The nanobody covered a patch of its target, a response regulator receiver sensor signal transduction histidine kinase from Fischerella, where a short strand lay between helices. The strand offered backbone hydrogen bonds and a lysine, while the helices supplied mostly nonpolar side chains. All structures and binding outcomes described here were computed, and none was measured.

Target sequence: MSQESVSATKGNILIVDDQLDNLRVLSTILMDEGYQVCKALNGQMGLIACQTLAPDLILLDINMPDINGYEVCQRLKANWQTCSIPIIFLSVLDDVSDKVKGIKMDGADYITKPFQLEEVVVRVQNQYK

Starting nanobody: QVQLVESGGGLVQAGGSLRLSCAVSGRTVSDVDTGWFRQAPGKEREFVATIFGSSGTRLYADSVKGRFTISRDTAKNMVFLQMNSLKIEDTALYYCAVNTRRGGPSVGIEEDYDYWGQGTQVTVSS

Backbone model:
Amino acid sequence: MSQESVSATKGNILIVDDQLDNLRVLSTILMDEGYQVCKALNGQMGLIACQTLAPDLILLDINMPDINGYEVCQRLKANWQTCSIPIIFLSVLDDVSDKVKGIKMDGADYITKPFQLEEVVVRVQNQYK
Amino acid sequence: QVQLVESGGGLVQAGGSLRLSCAVSGRTVSDVDTGWFRQAPGKEREFVATIFGSSGTRLYADSVKGRFTISRDTAKNMVFLQMNSLKIEDTALYYCAVNTRRGGPSVGIEEDYDYWGQGTQVTVSS
Repeated sequence: MSQESVSATKGNILIVDDQLDNLRVLSTILMDEGYQVCKALNGQMGLIACQTLAPDLILLDINMPDINGYEVCQRLKANWQTCSIPIIFLSVLDDVSDKVKGIKMDGADYITKPFQLEEVVVRVQNQYK
Repeated sequence: QVQLVESGGGLVQAGGSLRLSCAVSGRTVSDVDTGWFRQAPGKEREFVATIFGSSGTRLYADSVKGRFTISRDTAKNMVFLQMNSLKIEDTALYYCAVNTRRGGPSVGIEEDYDYWGQGTQVTVSS
């Protein structure tokens, strides 16, 4: 009988970023490392995906035009179904020091743009250790 | 190549039901992700629902969750959208689309869907 398609993966990752090129780069890196990856192009779709797919890890862009990443994080942390999912923010350095949008995420994990393969892989692997 | 043909649109009273069909040729529906999108007059096209090819997982926009159901028939190579409790704001041109790309599943990202049907009109009257 068919034994194909028992897909053993390292984990299920959701990437939320409003720039398609960022989604493509990150998904290529992480799929090559053996993760299952789902992509969402804005904050609202990211929230829908988290509720339905229950990912192990979320890579979350900060500057998105509909709902910024800090607000998405707040909503996820307020929902008992999603509050335990670890989040890595996707940022340029200036975003990390940005005080305009309220929530300071001291001690939060971040991956900086532009993406470097080693940083992405190491930061993501650390979430599964 | 890959072709998609929608059918089942029409005029329906608010509260009524319609079932849209999407006949897919050139690819097997279990090997691709299939989605429904809609565009109301004067508005941007928006995501409605998707079914992932390999897993069969179904995702819905919040505006239709609980009222619409996406499904497929792999023997006929078709995808369906059952639309219940229709509202006037559901009036739109409905498209089916498939994502044949290898970049993993996506939640309603139009740019990941590389083949589209011509659309079928759904009009909900009061």

Residues are numbered sequentially along each chain, without an antibody scheme. In the binder's CDR3 loop, Gly103, Pro105 and Val107 made backbone hydrogen bonds to target Lys39, and Asp112 formed a salt bridge with it. In CDR2, Phe52, Thr57 and Leu59 gathered around target Leu53. Each variant was made from the parent, meaning the best design up to that point, and every swap was in the binder.

## Variant 1: positions 59, 105 and 109

With p.Leu59Tyr, p.Pro105Thr and p.Ile109Phe, computed binding went down sharply. In the parent, Leu59 had rested on target Thr52 and Leu53, Pro105 on Cys38, and Ile109 on Lys39, Ala40 and Leu41. The variant could not be placed reliably on the target. The aromatic rings may have been too bulky, but no single swap could be blamed.

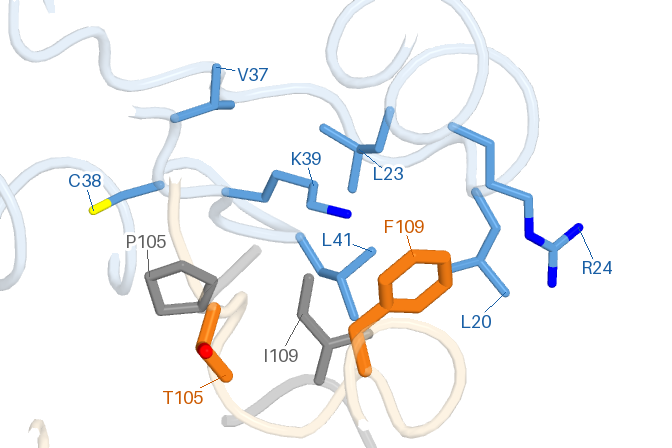
The swaps p.Ile109Phe and p.Pro105Thr, with old side chains gray, new ones orange, and target residues, including Cys38, Lys39 and Leu41, blue. These views use one predicted model apiece and draw its polar contacts as dashes; the text counts only contacts that most of the models share.

## Variant 2: positions 57, 104 and 111

Combining p.Thr57Ala, p.Gly104Ser and p.Glu111Leu sent computed binding far down. Thr57 had contacted target Leu53, Glu111 had lain against Leu20, and Gly104 had grazed Met31, Val37 and Lys39. Glycine allows unusual backbone angles that the loop may have needed, though no dependable complex emerged to test that idea.

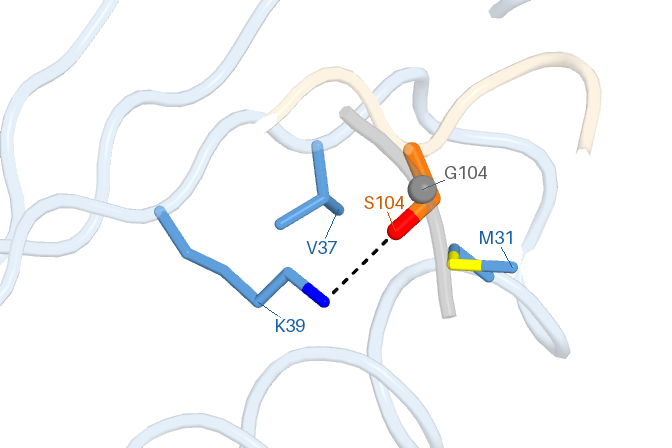
The swap p.Gly104Ser beside target Met31, Val37 and Lys39.

## Variant 3: positions 104, 106 and 112

After p.Gly104Tyr, p.Ser106Tyr and p.Asp112Glu, computed binding went down steeply. All three original residues had touched target Lys39, Gly104 only lightly, and their replacements had no trustworthy placement. Two added rings and a longer acid plausibly crowded the lysine.

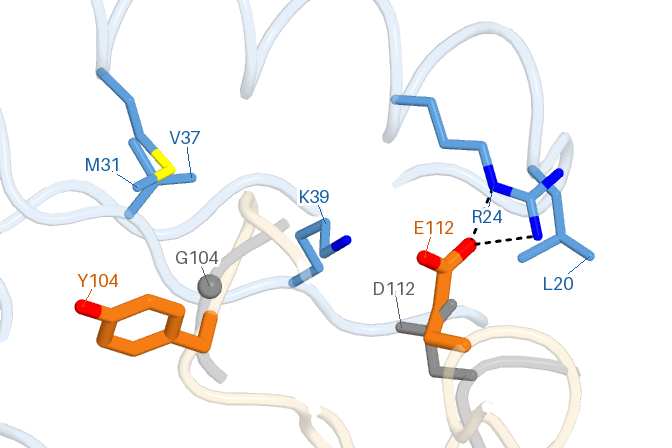
The swaps p.Asp112Glu and p.Gly104Tyr with target Arg24, Met31 and Lys39.

## Variant 4: position 106

On its own, p.Ser106Asp brought computed binding a long way down. Serine had sat against target Lys39, so an acid might have seemed a natural partner, yet no credible binding mode resulted. Perhaps the position had room only for a small, neutral residue.

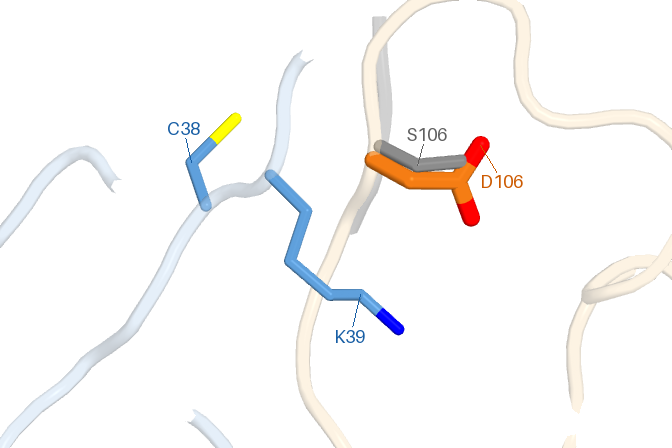
The swap p.Ser106Asp next to target Cys38 and Lys39.

## Variant 5: position 107

With p.Val107Ala, computed binding went up, and this variant became the parent. Alanine kept the backbone hydrogen bond to target Lys39 and leaned on Ala40, whereas valine had leaned on Met45. Binder Leu59 traded target Leu53 for Ile48, and binder Ser106 eased away from Lys39. The smaller side chain probably let the loop settle more comfortably along the strand.

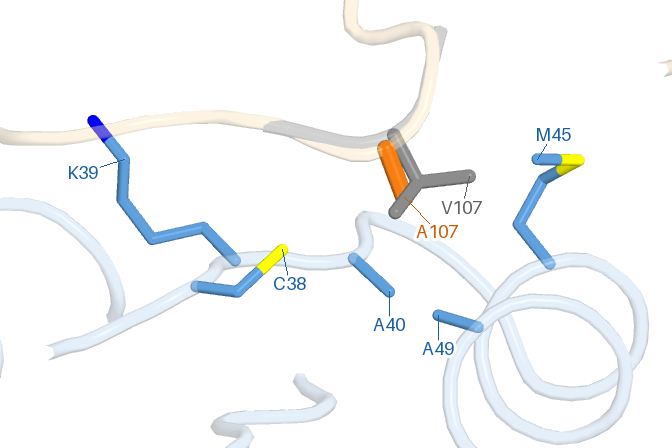
The swap p.Val107Ala among target Lys39, Ala40 and Met45.

## Variant 6: position 106

The swap p.Ser106Arg drove computed binding far down. Serine had only brushed target Cys38 and Lys39, and the arginine variant found no convincing fit. Repulsion from the lysine was possible, but since aspartate had also fared badly, limited room or the cost of burying either charge seemed likelier.

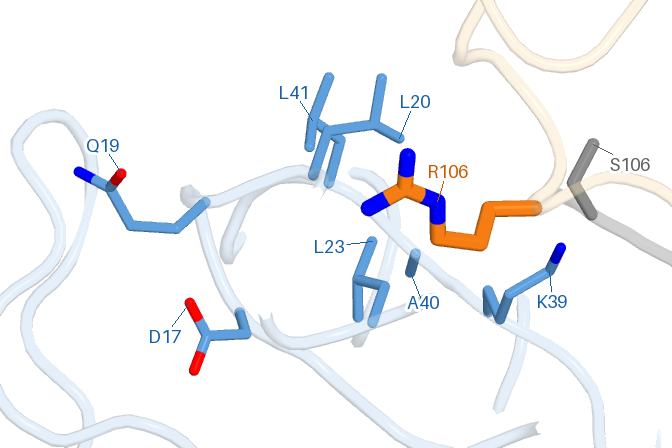
The p.Ser106Arg variant laid onto the parent's pose, near target Leu20, Lys39 and Leu41.

## Variant 7: position 54

After p.Ser54Gly, computed binding stayed about level, and the parent was kept. Neither residue made a steady contact with the target, so the serine side chain apparently contributed little.

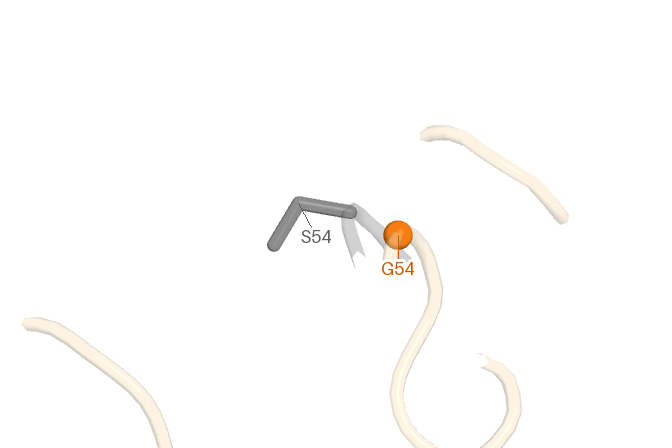
The swap p.Ser54Gly, with no target residue near enough to draw.

## Variant 8: positions 57, 102 and 105

Together, p.Thr57Leu, p.Arg102Trp and p.Pro105Ser moved computed binding up, and all three were carried forward. Leu57 kept the contact with target Leu53, and Trp102, like arginine, merely skimmed Met31. Ser105 retained the backbone bond to target Lys39, added one to Val37 and touched Cys38. Unlike proline, serine has a backbone NH to donate, which may have improved strand pairing, although this swap was not tested alone. Elsewhere, binder Gly103 gained a hydrogen bond to target Ser27, and binder Asp112 lost a salt bridge to Arg24.

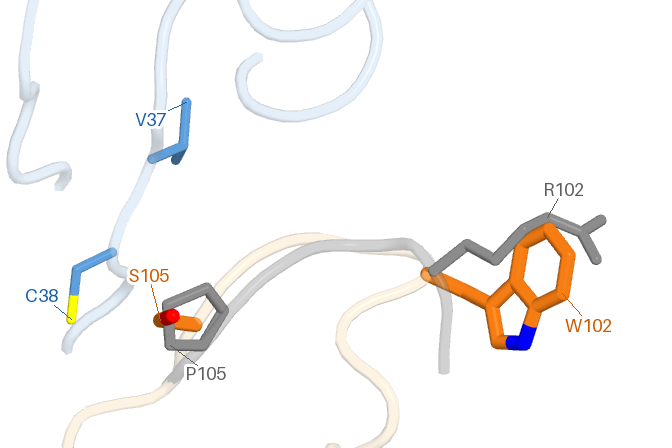
The swaps p.Pro105Ser and p.Arg102Trp with target Val37 and Cys38.

## Variant 9: position 57

The reversal p.Leu57Thr took computed binding down sharply. Leucine had pressed on target Leu53, whereas threonine scarcely reached Ile48, and the nanobody shifted. Binder Phe47, Phe52 and Leu59 lost target Met45, Leu53 and Ile48, respectively, while Trp102 moved onto target Asn12, Ile13 and Gln36. Leucine apparently steadied this particular parent, though threonine had served in earlier ones.

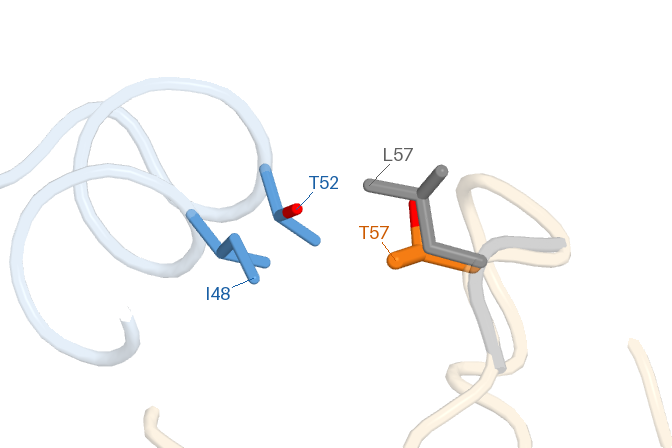
The swap p.Leu57Thr near target Ile48 and Thr52, with the parent laid onto the new pose.

## Variant 10: positions 57, 59 and 103

When p.Leu57Ile, p.Leu59Tyr and p.Gly103Asp were combined, computed binding went down heavily. Leu57 had met target Leu53, Leu59 had covered Met45, Ile48 and Thr52, and Gly103 had hydrogen-bonded to Ser27 and Lys39. The new arrangement was too uncertain to interpret. Tyr59 had now appeared in two large losses, but never alone.

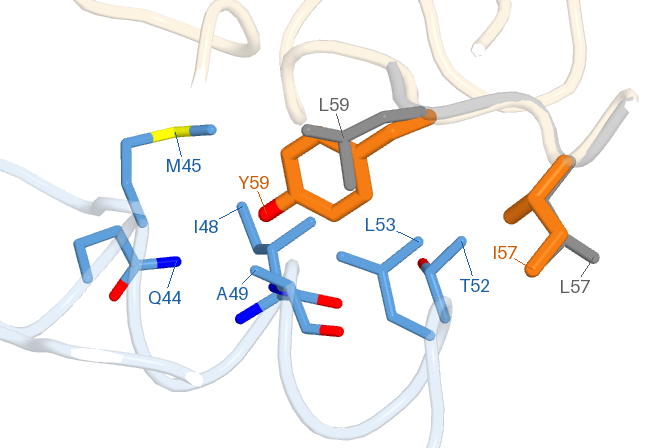
The swaps p.Leu59Tyr and p.Leu57Ile laid onto the parent's pose, by target Met45, Ile48, Thr52 and Leu53.

## Variant 11: position 57

With p.Leu57Tyr, computed binding went far down. The nanobody adopted a different pose, with tyrosine against target Met45 and Ile48 instead of Leu53. The ring was probably too large for the space leucine had occupied.

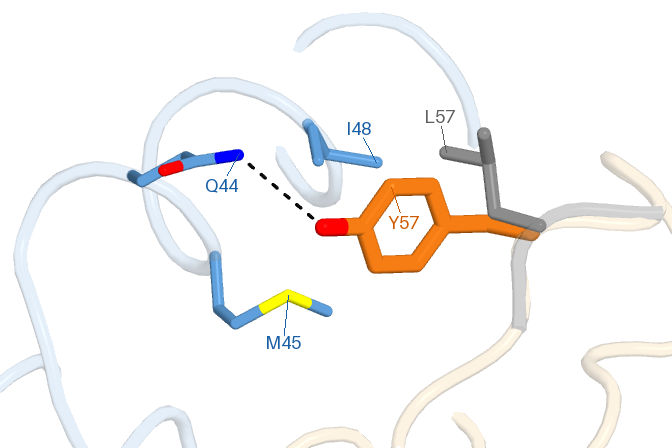
The swap p.Leu57Tyr by target Gln44, Met45 and Ile48, with the parent laid onto the new pose.

## Variant 12: position 102

Restoring arginine through p.Trp102Arg left computed binding essentially unchanged, so the parent kept tryptophan. Both residues made only glancing contact with target Met31. This suggested that the gain in variant 8 had come from position 57, position 105 or both.

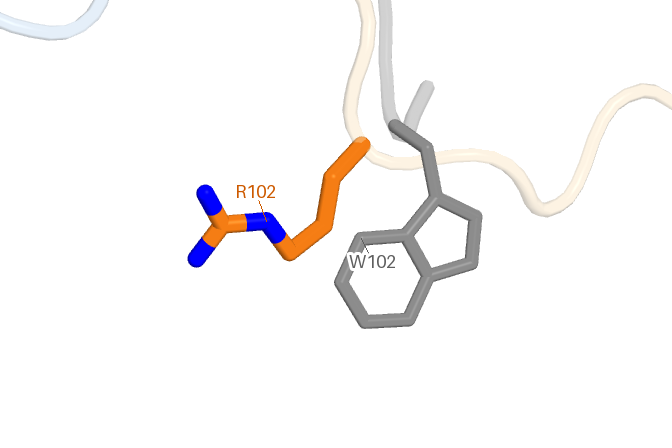
The swap p.Trp102Arg, with no target residue close enough to show.

## Variant 13: positions 54, 57 and 105

With p.Ser54Gly, p.Leu57Thr and p.Ser105Leu, computed binding went up, giving a new parent. Leu105 preserved the backbone bonds to target Val37 and Lys39 and reached Glu4 as well as Cys38. The Gly54 backbone bonded to target Ser2, while Thr57 lay loosely by Thr52 and Leu53. Binder Gly103 lost its bond to target Ser27, and binder Arg101 approached the similarly charged target Arg24.

Separately, the swap at 54 had been neutral and the one at 57 very costly. Extra packing from Leu105 may have made Leu57 dispensable, but the gain belonged to the combination.

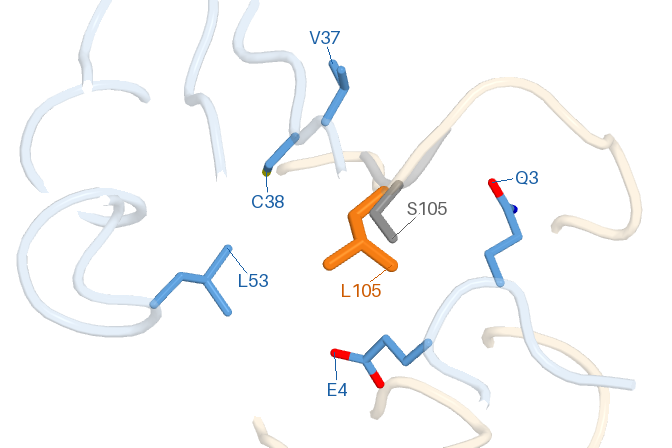
The swap p.Ser105Leu among target Gln3, Glu4, Val37, Cys38 and Leu53.

## Variant 14: positions 102, 104 and 105

The set p.Trp102Arg, p.Gly104Trp and p.Leu105Gly pushed computed binding far down. The pose shifted, and positions 102 and 104 left target Gln3. Arg102 met target Met31 and formed a salt bridge with Asp32, while Trp104 spread over a patch including Ile13, Gln36 and Val37. However, Gly105 kept only the Val37 bond, and both it and Gly103 lost their bonds to target Lys39. The new contacts apparently could not replace the original strand pairing and leucine packing.

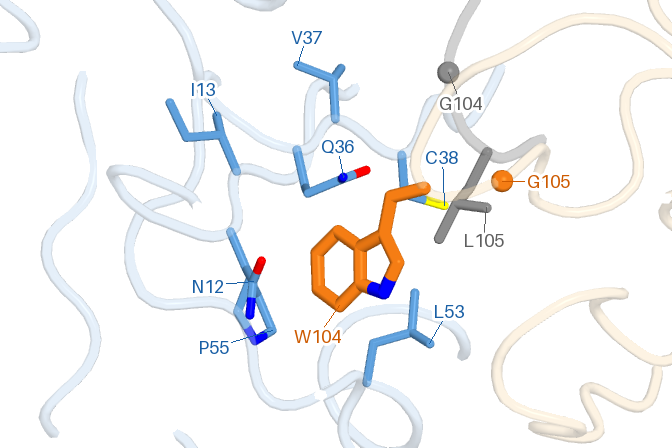
The swaps p.Gly104Trp and p.Leu105Gly near target Ile13, Gln36, Val37 and Cys38, with the parent laid onto the new pose.

## Variant 15: positions 31, 103 and 106

Following p.Asp31Tyr, p.Gly103Met and p.Ser106Trp, computed binding went down greatly. Asp31, in CDR1, had touched target Met1, Gly103 had bonded to Gln3 and Lys39, and Ser106 had grazed Lys39. No reliable complex was obtained. Crowding at 106 would fit the earlier results, though the other swaps may have contributed.

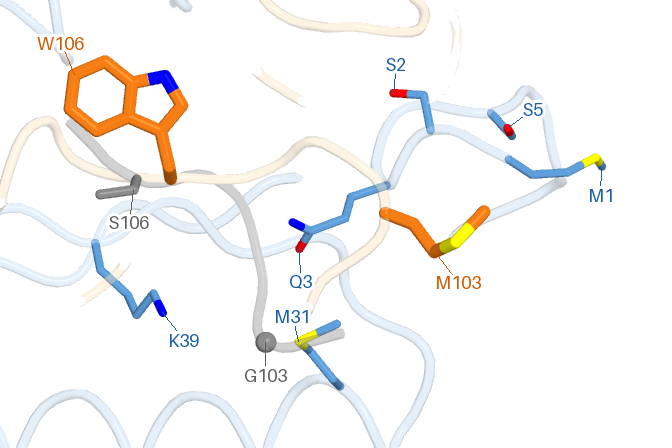
The swaps p.Gly103Met and p.Ser106Trp laid onto the parent's pose, near target Gln3, Met31 and Lys39.

## What the predictions favored

Variant 13 was the best design, with computed binding far above the start. Its net swaps were p.Ser54Gly, p.Arg102Trp, p.Pro105Leu and p.Val107Ala.

Final nanobody: QVQLVESGGGLVQAGGSLRLSCAVSGRTVSDVDTGWFRQAPGKEREFVATIFGGSGTRLYADSVKGRFTISRDTAKNMVFLQMNSLKIEDTALYYCAVNTRWGGLSAGIEEDYDYWGQGTQVTVSS

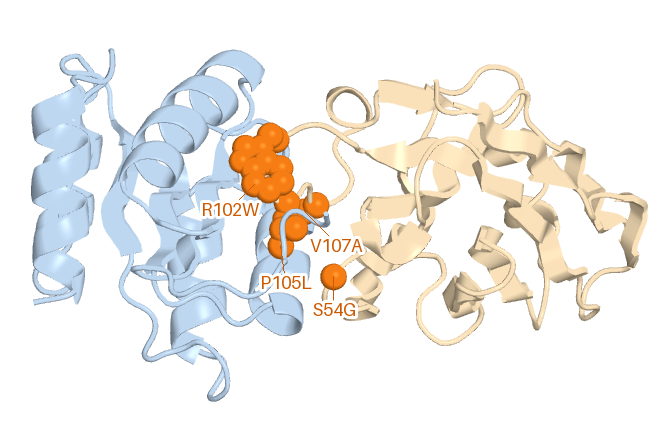
The final complex, with the target pale blue, the binder pale orange and side chains that differ from the start as orange spheres.

The predictions favored a CDR3 whose backbone paired with target Val37 and Lys39. That went with leucine at binder position 105, offering a backbone NH and nonpolar packing, and a small alanine at 107. Binder Ile109 supplied aliphatic contact and Asp112 an acid for target Lys39, though neither was varied alone. On the neighboring helix, nonpolar binder residues Phe47, Phe52 and Leu59 covered target Met45, Ile48, Thr52 and Leu53, while binder Asp62 bonded to Gln44. The best design also engaged the target's N-terminal residues.

Binder position 102 accepted arginine or tryptophan where tested alone, and the choice of leucine or threonine at 57 depended on the other swaps. The predictions disfavored tyrosine at 57 and charge or bulk in place of Ser106. They also favored keeping glycine at 103 and 104, since every combination that replaced either sent computed binding far down.